# Designing a minibinder for a GNAT family acetyltransferase

The target is a GNAT family acetyltransferase from Rhodobacterales, or possibly one domain of it: MDGIVIAPVGTADIPLLDAALRQLATDLNDRYTADQATLAAAVCGPGADCLALLATRNGSPMGAVLAAPVFSTMRGGAGLYVSDLWVTESVRGKGLARRLLASALQHGTQRNAGHFLKLTVYRDNPGARAAYDRLGFTGQPDETNMTLTGPALENLKERP

The starting design is a helical minibinder of 64 residues: MTERDKWFLEAVKRFPDDAEQLFDSLLASKADDPDFLYAAYELARELGNEEQAEKFYARYLEAR

The two are predicted to dock like this:
Amino acid sequence: MDGIVIAPVGTADIPLLDAALRQLATDLNDRYTADQATLAAAVCGPGADCLALLATRNGSPMGAVLAAPVFSTMRGGAGLYVSDLWVTESVRGKGLARRLLASALQHGTQRNAGHFLKLTVYRDNPGARAAYDRLGFTGQPDETNMTLTGPALENLKERP
Amino acid sequence: MTERDKWFLEAVKRFPDDAEQLFDSLLASKADDPDFLYAAYELARELGNEEQAEKFYARYLEAR
């Protein structure tokens, strides 16, 4: 209808995915630290664990989604954690994010990871929060995300 | 040169501080369009990414 095609990322698409994810990081005022070899191995390489899709119109990227399977005993099955969802500014608010999530879920279902979608949204991004609310996502205000990185992570590996 | 190729080069221009990583991403791909490779070479030179520029030029010579 609008000429936008959503397809899995192949090896030749890694430069486009890389640039799209850097645009997302800029849009979120966030850092982007993955190198291309790490991204490619996660998405296309042997043992790739991540699902990546690009939305393109006439070859130009309009959006991207990156997701990985996660098992939840609470939810009773495997779903997808959506780590990145990008839609270029010129086509925002026209349903492409919904299409990307639906396509990711379709691929996740084929991999037995279709039981739920989970994502994290920054508190200072009320536009994205409102969009996810309209899609039927529910917030979990009693939970806090916690991450261990850098020297503390390395220390844990060394002092089991 | 395709619209996807042009889009990528414009992305490099938007993120000049990330140009080395973006060029490395392209160099790791199997891009073989000589017009694209030459445009990437010219942009890499313009941005001061001399190592990547040399690699793009070598691949341009192989692809032309």

The site centres on the target helix that runs from Ala12 to Thr26. Pro15, Leu16, Ala19 and Ala20 give it a nonpolar face, bordered by charged and polar residues such as Asp13, Asp18, Arg22 and Gln23. Target Gln36 and the stretch from Asn58 to Pro61 lie alongside.

All structures and outcomes here are computed, so statements about binding describe the quality of a predicted interface and rest on no experiment. Each variant is made from the current lead, initially the starting design, and compared with it.

## The binder's helices and scaffold

What does F56L, in the binder's fourth helix, do?

Prediction: Predicted binding is weaker. Binder Phe56 has no lasting contact with the target, yet the leucine variant cannot be placed reliably on the site. The contacts do not explain this result.

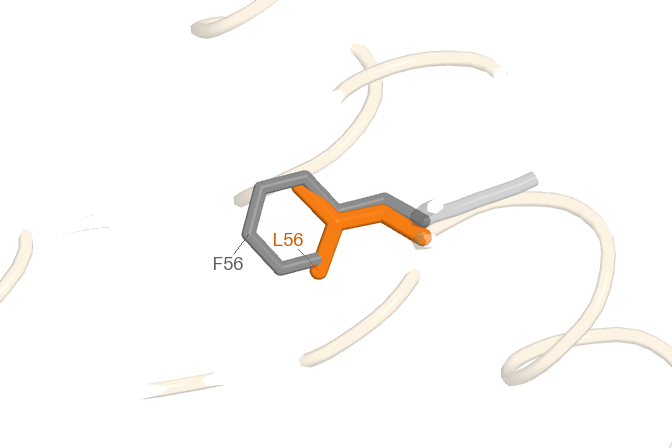
F56L, with the old side chain in gray and the new one in orange; target residues, blue in the close-ups, are too distant to appear here. In every panel, a dashed line is a polar contact in that particular model; the text counts only contacts that most of the models share.

How does F8R/L22I, spanning the first and second helices, fare?

Prediction: Predicted affinity is much lower, and no dependable binding arrangement emerges. In the current lead, binder Phe8 rests on target Pro15, while binder Leu22 lies against target Asp18, Ala19 and Arg22. Arginine brings charge to a nonpolar contact, and isoleucine branches closer to the backbone than leucine. Either could disturb the fit.

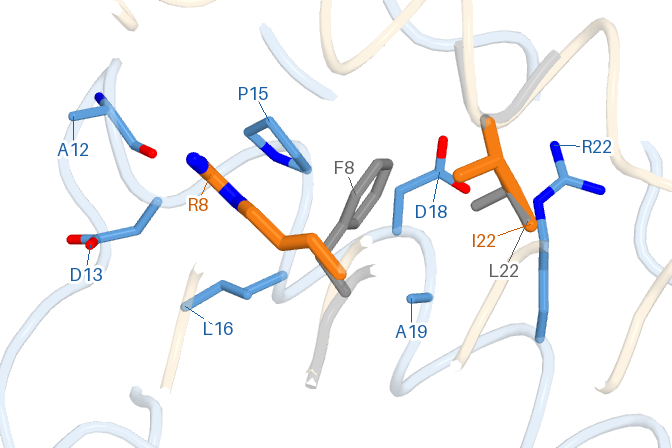
F8R/L22I laid onto the earlier pose, near target Pro15, Asp18, Ala19 and Arg22.

What follows from D18V/D24S, both in the second helix?

Prediction: The pair makes predicted binding much weaker and leaves the binder's placement uncertain. Binder Asp18 forms a salt bridge with target Arg22, which valine cannot do, whereas binder Asp24 only grazes target Gln36. Losing the charge pair is a plausible cause, though neither replacement is tested alone.

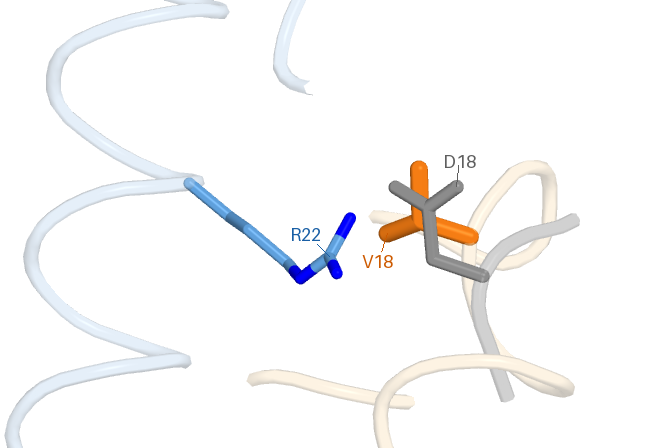
The D18V replacement beside target Arg22.

What happens with W7F in the first helix?

Prediction: Predicted affinity is far lower. Binder Trp7 spreads across target Leu16, Ala19, Ala20 and Pro61, and with phenylalanine there is no convincing complex. The smaller ring probably cannot span this nonpolar patch from the helix to the neighbouring strand.

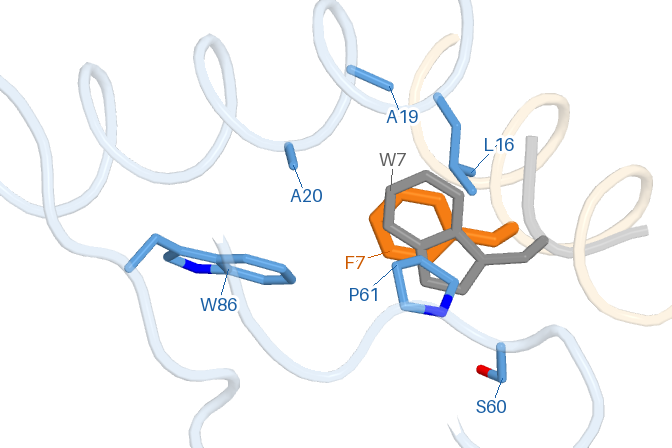
W7F among target Leu16, Ala19, Ala20, Ser60, Pro61 and Trp86.

And E3Q/F8V, in the same helix?

Prediction: Much weaker predicted binding results, with no settled position on the target. Binder Glu3 only brushes target Asn58 and Ser60, while binder Phe8 covers target Pro15. Valine offers less reach than phenylalanine and suits helices less well, but its effect cannot be separated from the loss of glutamate's charge.

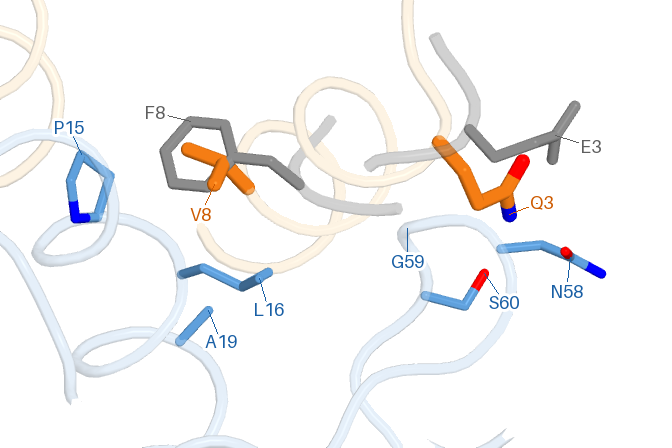
E3Q/F8V with target Pro15, Leu16, Asn58 and Ser60.

## Around target Gln23 and Thr26

What does F15H do in the loop after the binder's first helix?

Prediction: Predicted binding is much stronger, and this variant becomes the current lead. Binder Phe15 lies against target Arg22, Gln23 and Thr26. Histidine stays against Gln23 and Thr26 and adds hydrogen bonds to them, while binder Gln21 gains contact with target Arg22. A smaller ring with polar nitrogens seems to suit this polar edge of the site.

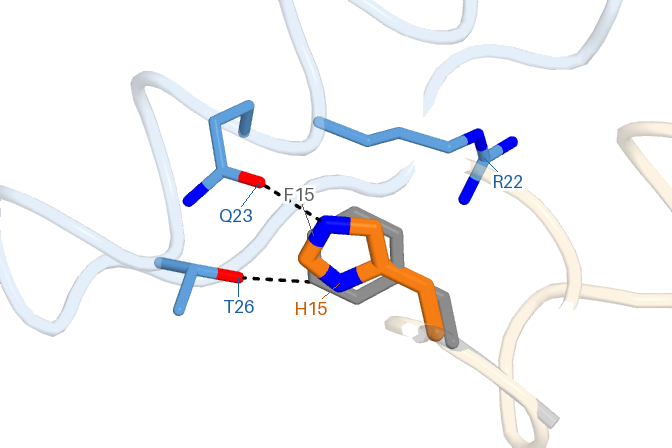
F15H facing target Arg22, Gln23 and Thr26.

How does R14L, at the end of the first helix, compare?

Prediction: It has lower predicted affinity. Binder Arg14 hydrogen-bonds to target Gln23, whereas leucine makes no consistent contact. The shorter, nonpolar side chain cannot supply that bond, which likely accounts for the decline.

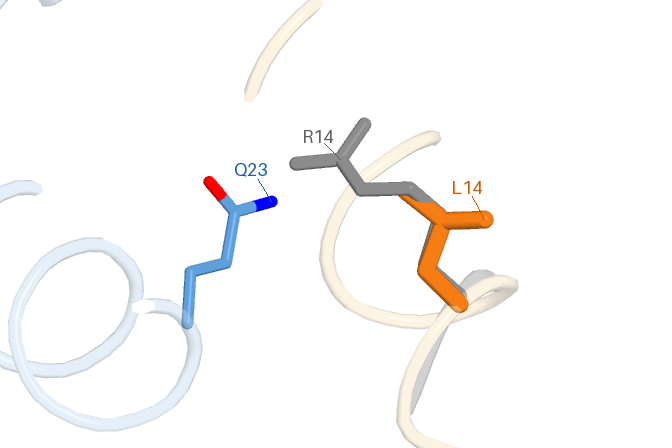
R14L next to target Gln23.

What is the effect of H15Y in the loop?

Prediction: Predicted binding becomes far weaker. Tyrosine still sits against target Gln23 and Thr26, but the hydrogen bonds made by binder His15 are gone. Its larger ring may fit poorly here, and its hydroxyl lies farther from the backbone than histidine's nitrogens do.

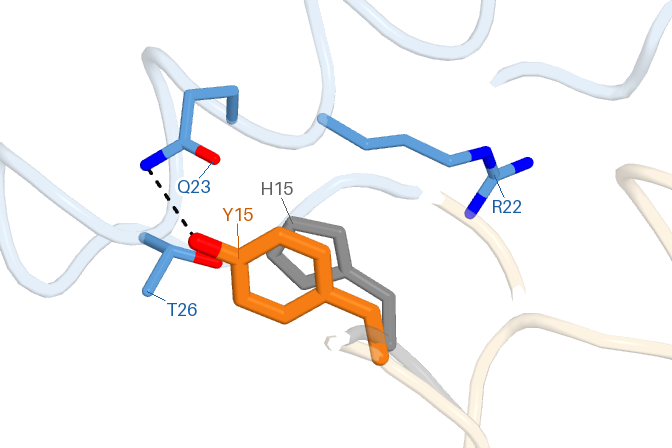
H15Y alongside target Arg22, Gln23 and Thr26.

What about H15L/F56L, in the loop and the fourth helix?

Prediction: Predicted affinity is higher, and both replacements pass into the current lead. Binder Leu15 gives up histidine's hydrogen bonds but nestles against target Arg22 as well as Gln23 and Thr26. Binder position 56 has no stable target contact before or after.

Leucine at binder position 15 may fit the carbon-rich portions of these polar side chains, which would suggest that size and shape matter more here than hydrogen bonding. F56L alone weakens predicted binding in the starting design, but neither replacement is isolated in this background, so the gain belongs to the pair.

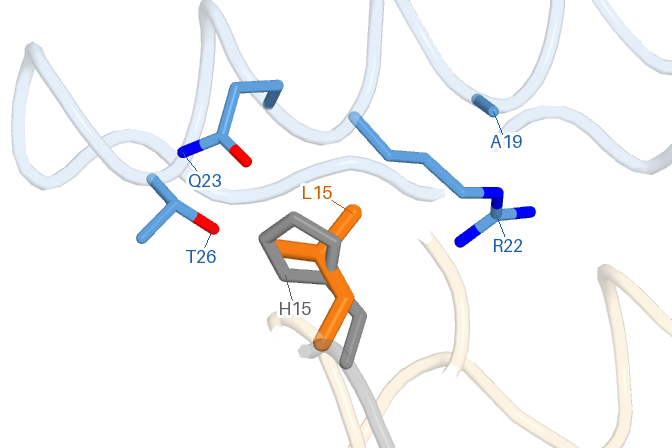
The H15L replacement with target Ala19, Arg22, Gln23 and Thr26.

## Along the target helix, from Ala12 to Thr26

What does S25P do in the binder's second helix?

Prediction: It leaves predicted binding much weaker, without a credible bound pose. Binder Ser25 fits against target Pro15, Asp18 and Gln36 and hydrogen-bonds to that aspartate. Proline has neither a hydroxyl nor a backbone amide hydrogen, so it may both remove the bond and distort the helix.

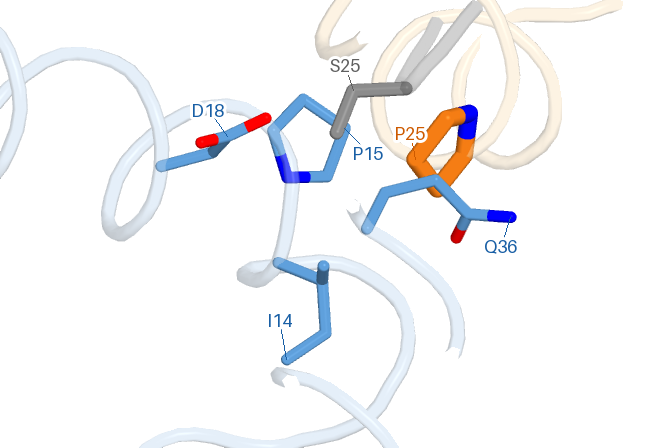
S25P overlaid on the earlier pose, with target Ile14, Pro15, Asp18 and Gln36.

How does Q21K, a turn earlier in that helix, turn out?

Prediction: Predicted affinity is far lower, and the binder's position becomes doubtful. Binder Gln21 leans on target Arg22. Lysine would put a positive charge beside that arginine, making repulsion a reasonable explanation.

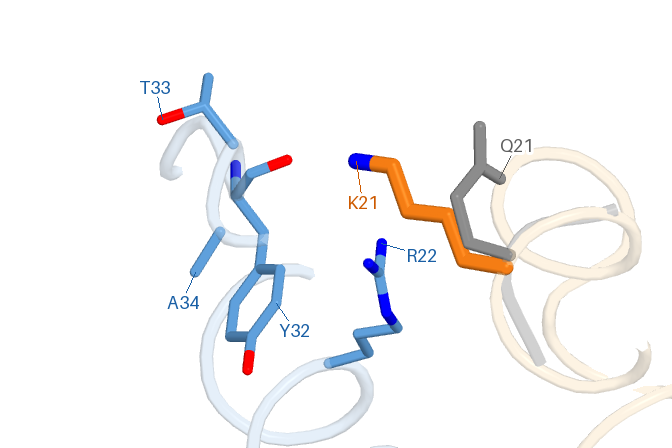
Q21K superimposed on the earlier pose, near target Arg22, Tyr32, Thr33 and Ala34.

What comes of R4V/F8I in the first helix?

Prediction: Predicted binding is much weaker, with no reliable complex. Binder Arg4 forms a salt bridge with target Asp13, hydrogen-bonds to the backbone of target Ala12, and lies along target Leu16 and Gly59. Valine's side chain can make neither polar interaction. Isoleucine also removes the ring that rests on target Pro15, so both replacements may contribute.

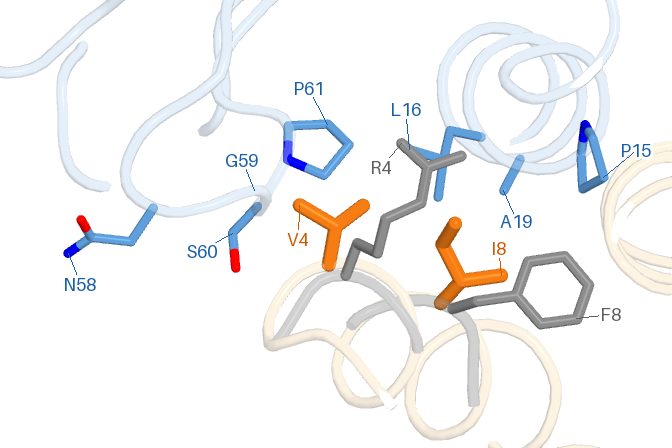
R4V/F8I laid onto the earlier pose, with target Pro15, Leu16, Gly59 and Pro61.

Does L26Q, in the second helix, make a difference?

Prediction: Predicted affinity is much lower. Binder Leu26 only skims target Pro15. Glutamine holds no steady contact there, and binder Ser25 loses touch with target Gln36. So large an effect from so light a contact suggests that the leucine helps position the second helix.

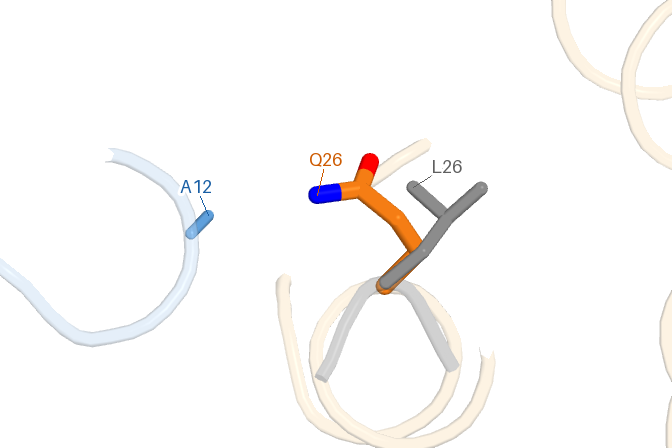
L26Q near target Ala12, with the old binder laid onto the new pose.

How does R4D/Q21F, across the first two helices, perform?

Prediction: Predicted binding is far weaker, and the variant cannot be docked with confidence. Aspartate reverses the charge that binder Arg4 presents to target Asp13, probably turning attraction into repulsion. Phenylalanine adds a rigid ring where binder Gln21 meets target Arg22. Their separate effects are unknown.

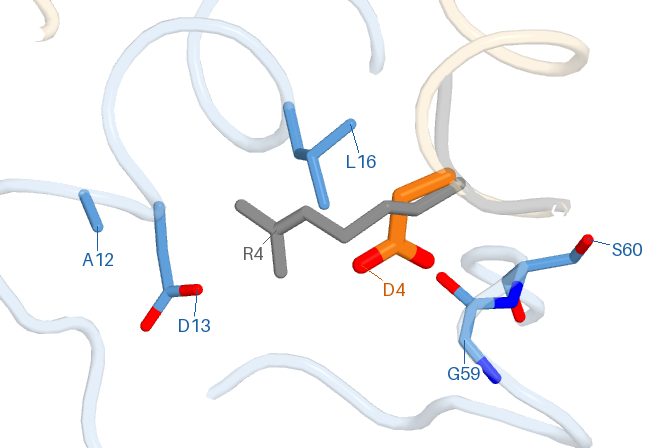
The R4D replacement overlaid on the earlier pose, with target Ala12, Asp13, Leu16 and Gly59.

What happens with F8L in the first helix?

Prediction: The result is lower predicted affinity. Leucine keeps the contact with target Pro15, but binder Trp7 no longer reaches target Ala20. The ring of binder Phe8 may therefore help seat its neighbour as well as covering the proline.

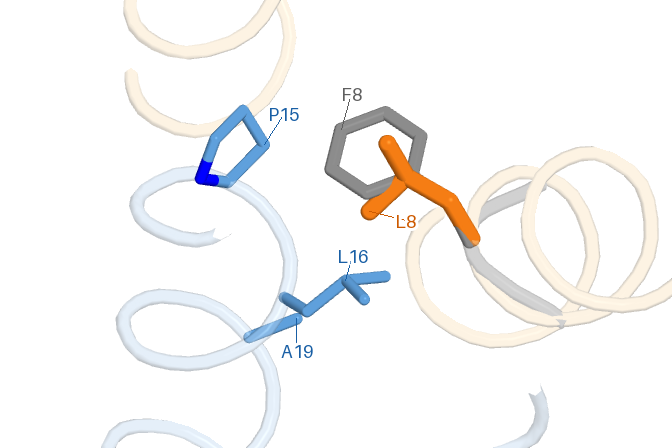
F8L beside target Pro15, Leu16 and Ala19.

What does L15Y/S25E do, in the loop and the second helix?

Prediction: Together they give much weaker predicted binding and no well-defined pose. Tyrosine adds bulk where binder Leu15 meets target Arg22, Gln23 and Thr26. Glutamate replaces binder Ser25, a hydrogen-bond partner of target Asp18, with a longer, negatively charged side chain. Crowding, repulsion or both could be responsible.

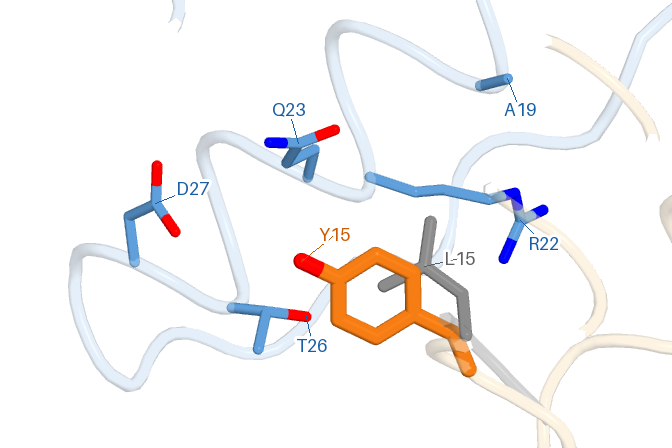
The L15Y replacement among target Ala19, Arg22, Gln23, Thr26 and Asp27.

## The interface as a whole

The best design carries F15L/F56L relative to the start and has much higher predicted affinity, with a confidently modelled interface: MTERDKWFLEAVKRLPDDAEQLFDSLLASKADDPDFLYAAYELARELGNEEQAEKLYARYLEAR

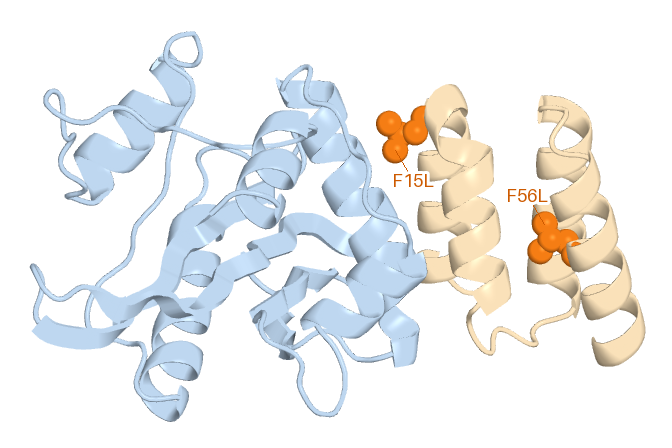
The whole final complex, with the target in pale blue, the binder in pale orange and the F15L/F56L side chains as orange spheres.

What does this target want from a binder?

In the binder's first helix, the predictions favor large aromatic groups flanked by arginines. Trp7 covers the target patch of Leu16, Ala19, Ala20 and Pro61, and binder Phe8 rests on target Pro15. Binder Arg4 pairs with target Asp13, and binder Arg14 hydrogen-bonds to target Gln23.

At binder position 15, they favor a medium-sized side chain against target Gln23 and Thr26. Histidine does better than phenylalanine or tyrosine, and leucine, accompanied by F56L, does better still.

In the second helix, the favored arrangement surrounds target Arg22 with the binder's acidic Asp18, neutral Gln21 and nonpolar Leu22. Small, polar binder Ser25 bonds to target Asp18, and binder Leu26 is worth keeping despite its marginal contact.

The predictions argue against shrinking the aromatics at binder positions 7 and 8, removing the hydrogen-bond donor at 14, or placing a large ring at 15, lysine at 21, proline at 25 or glutamine at 26. Variants that give up the salt bridges to target Asp13 or Arg22 also fare poorly, although that evidence comes only from paired replacements.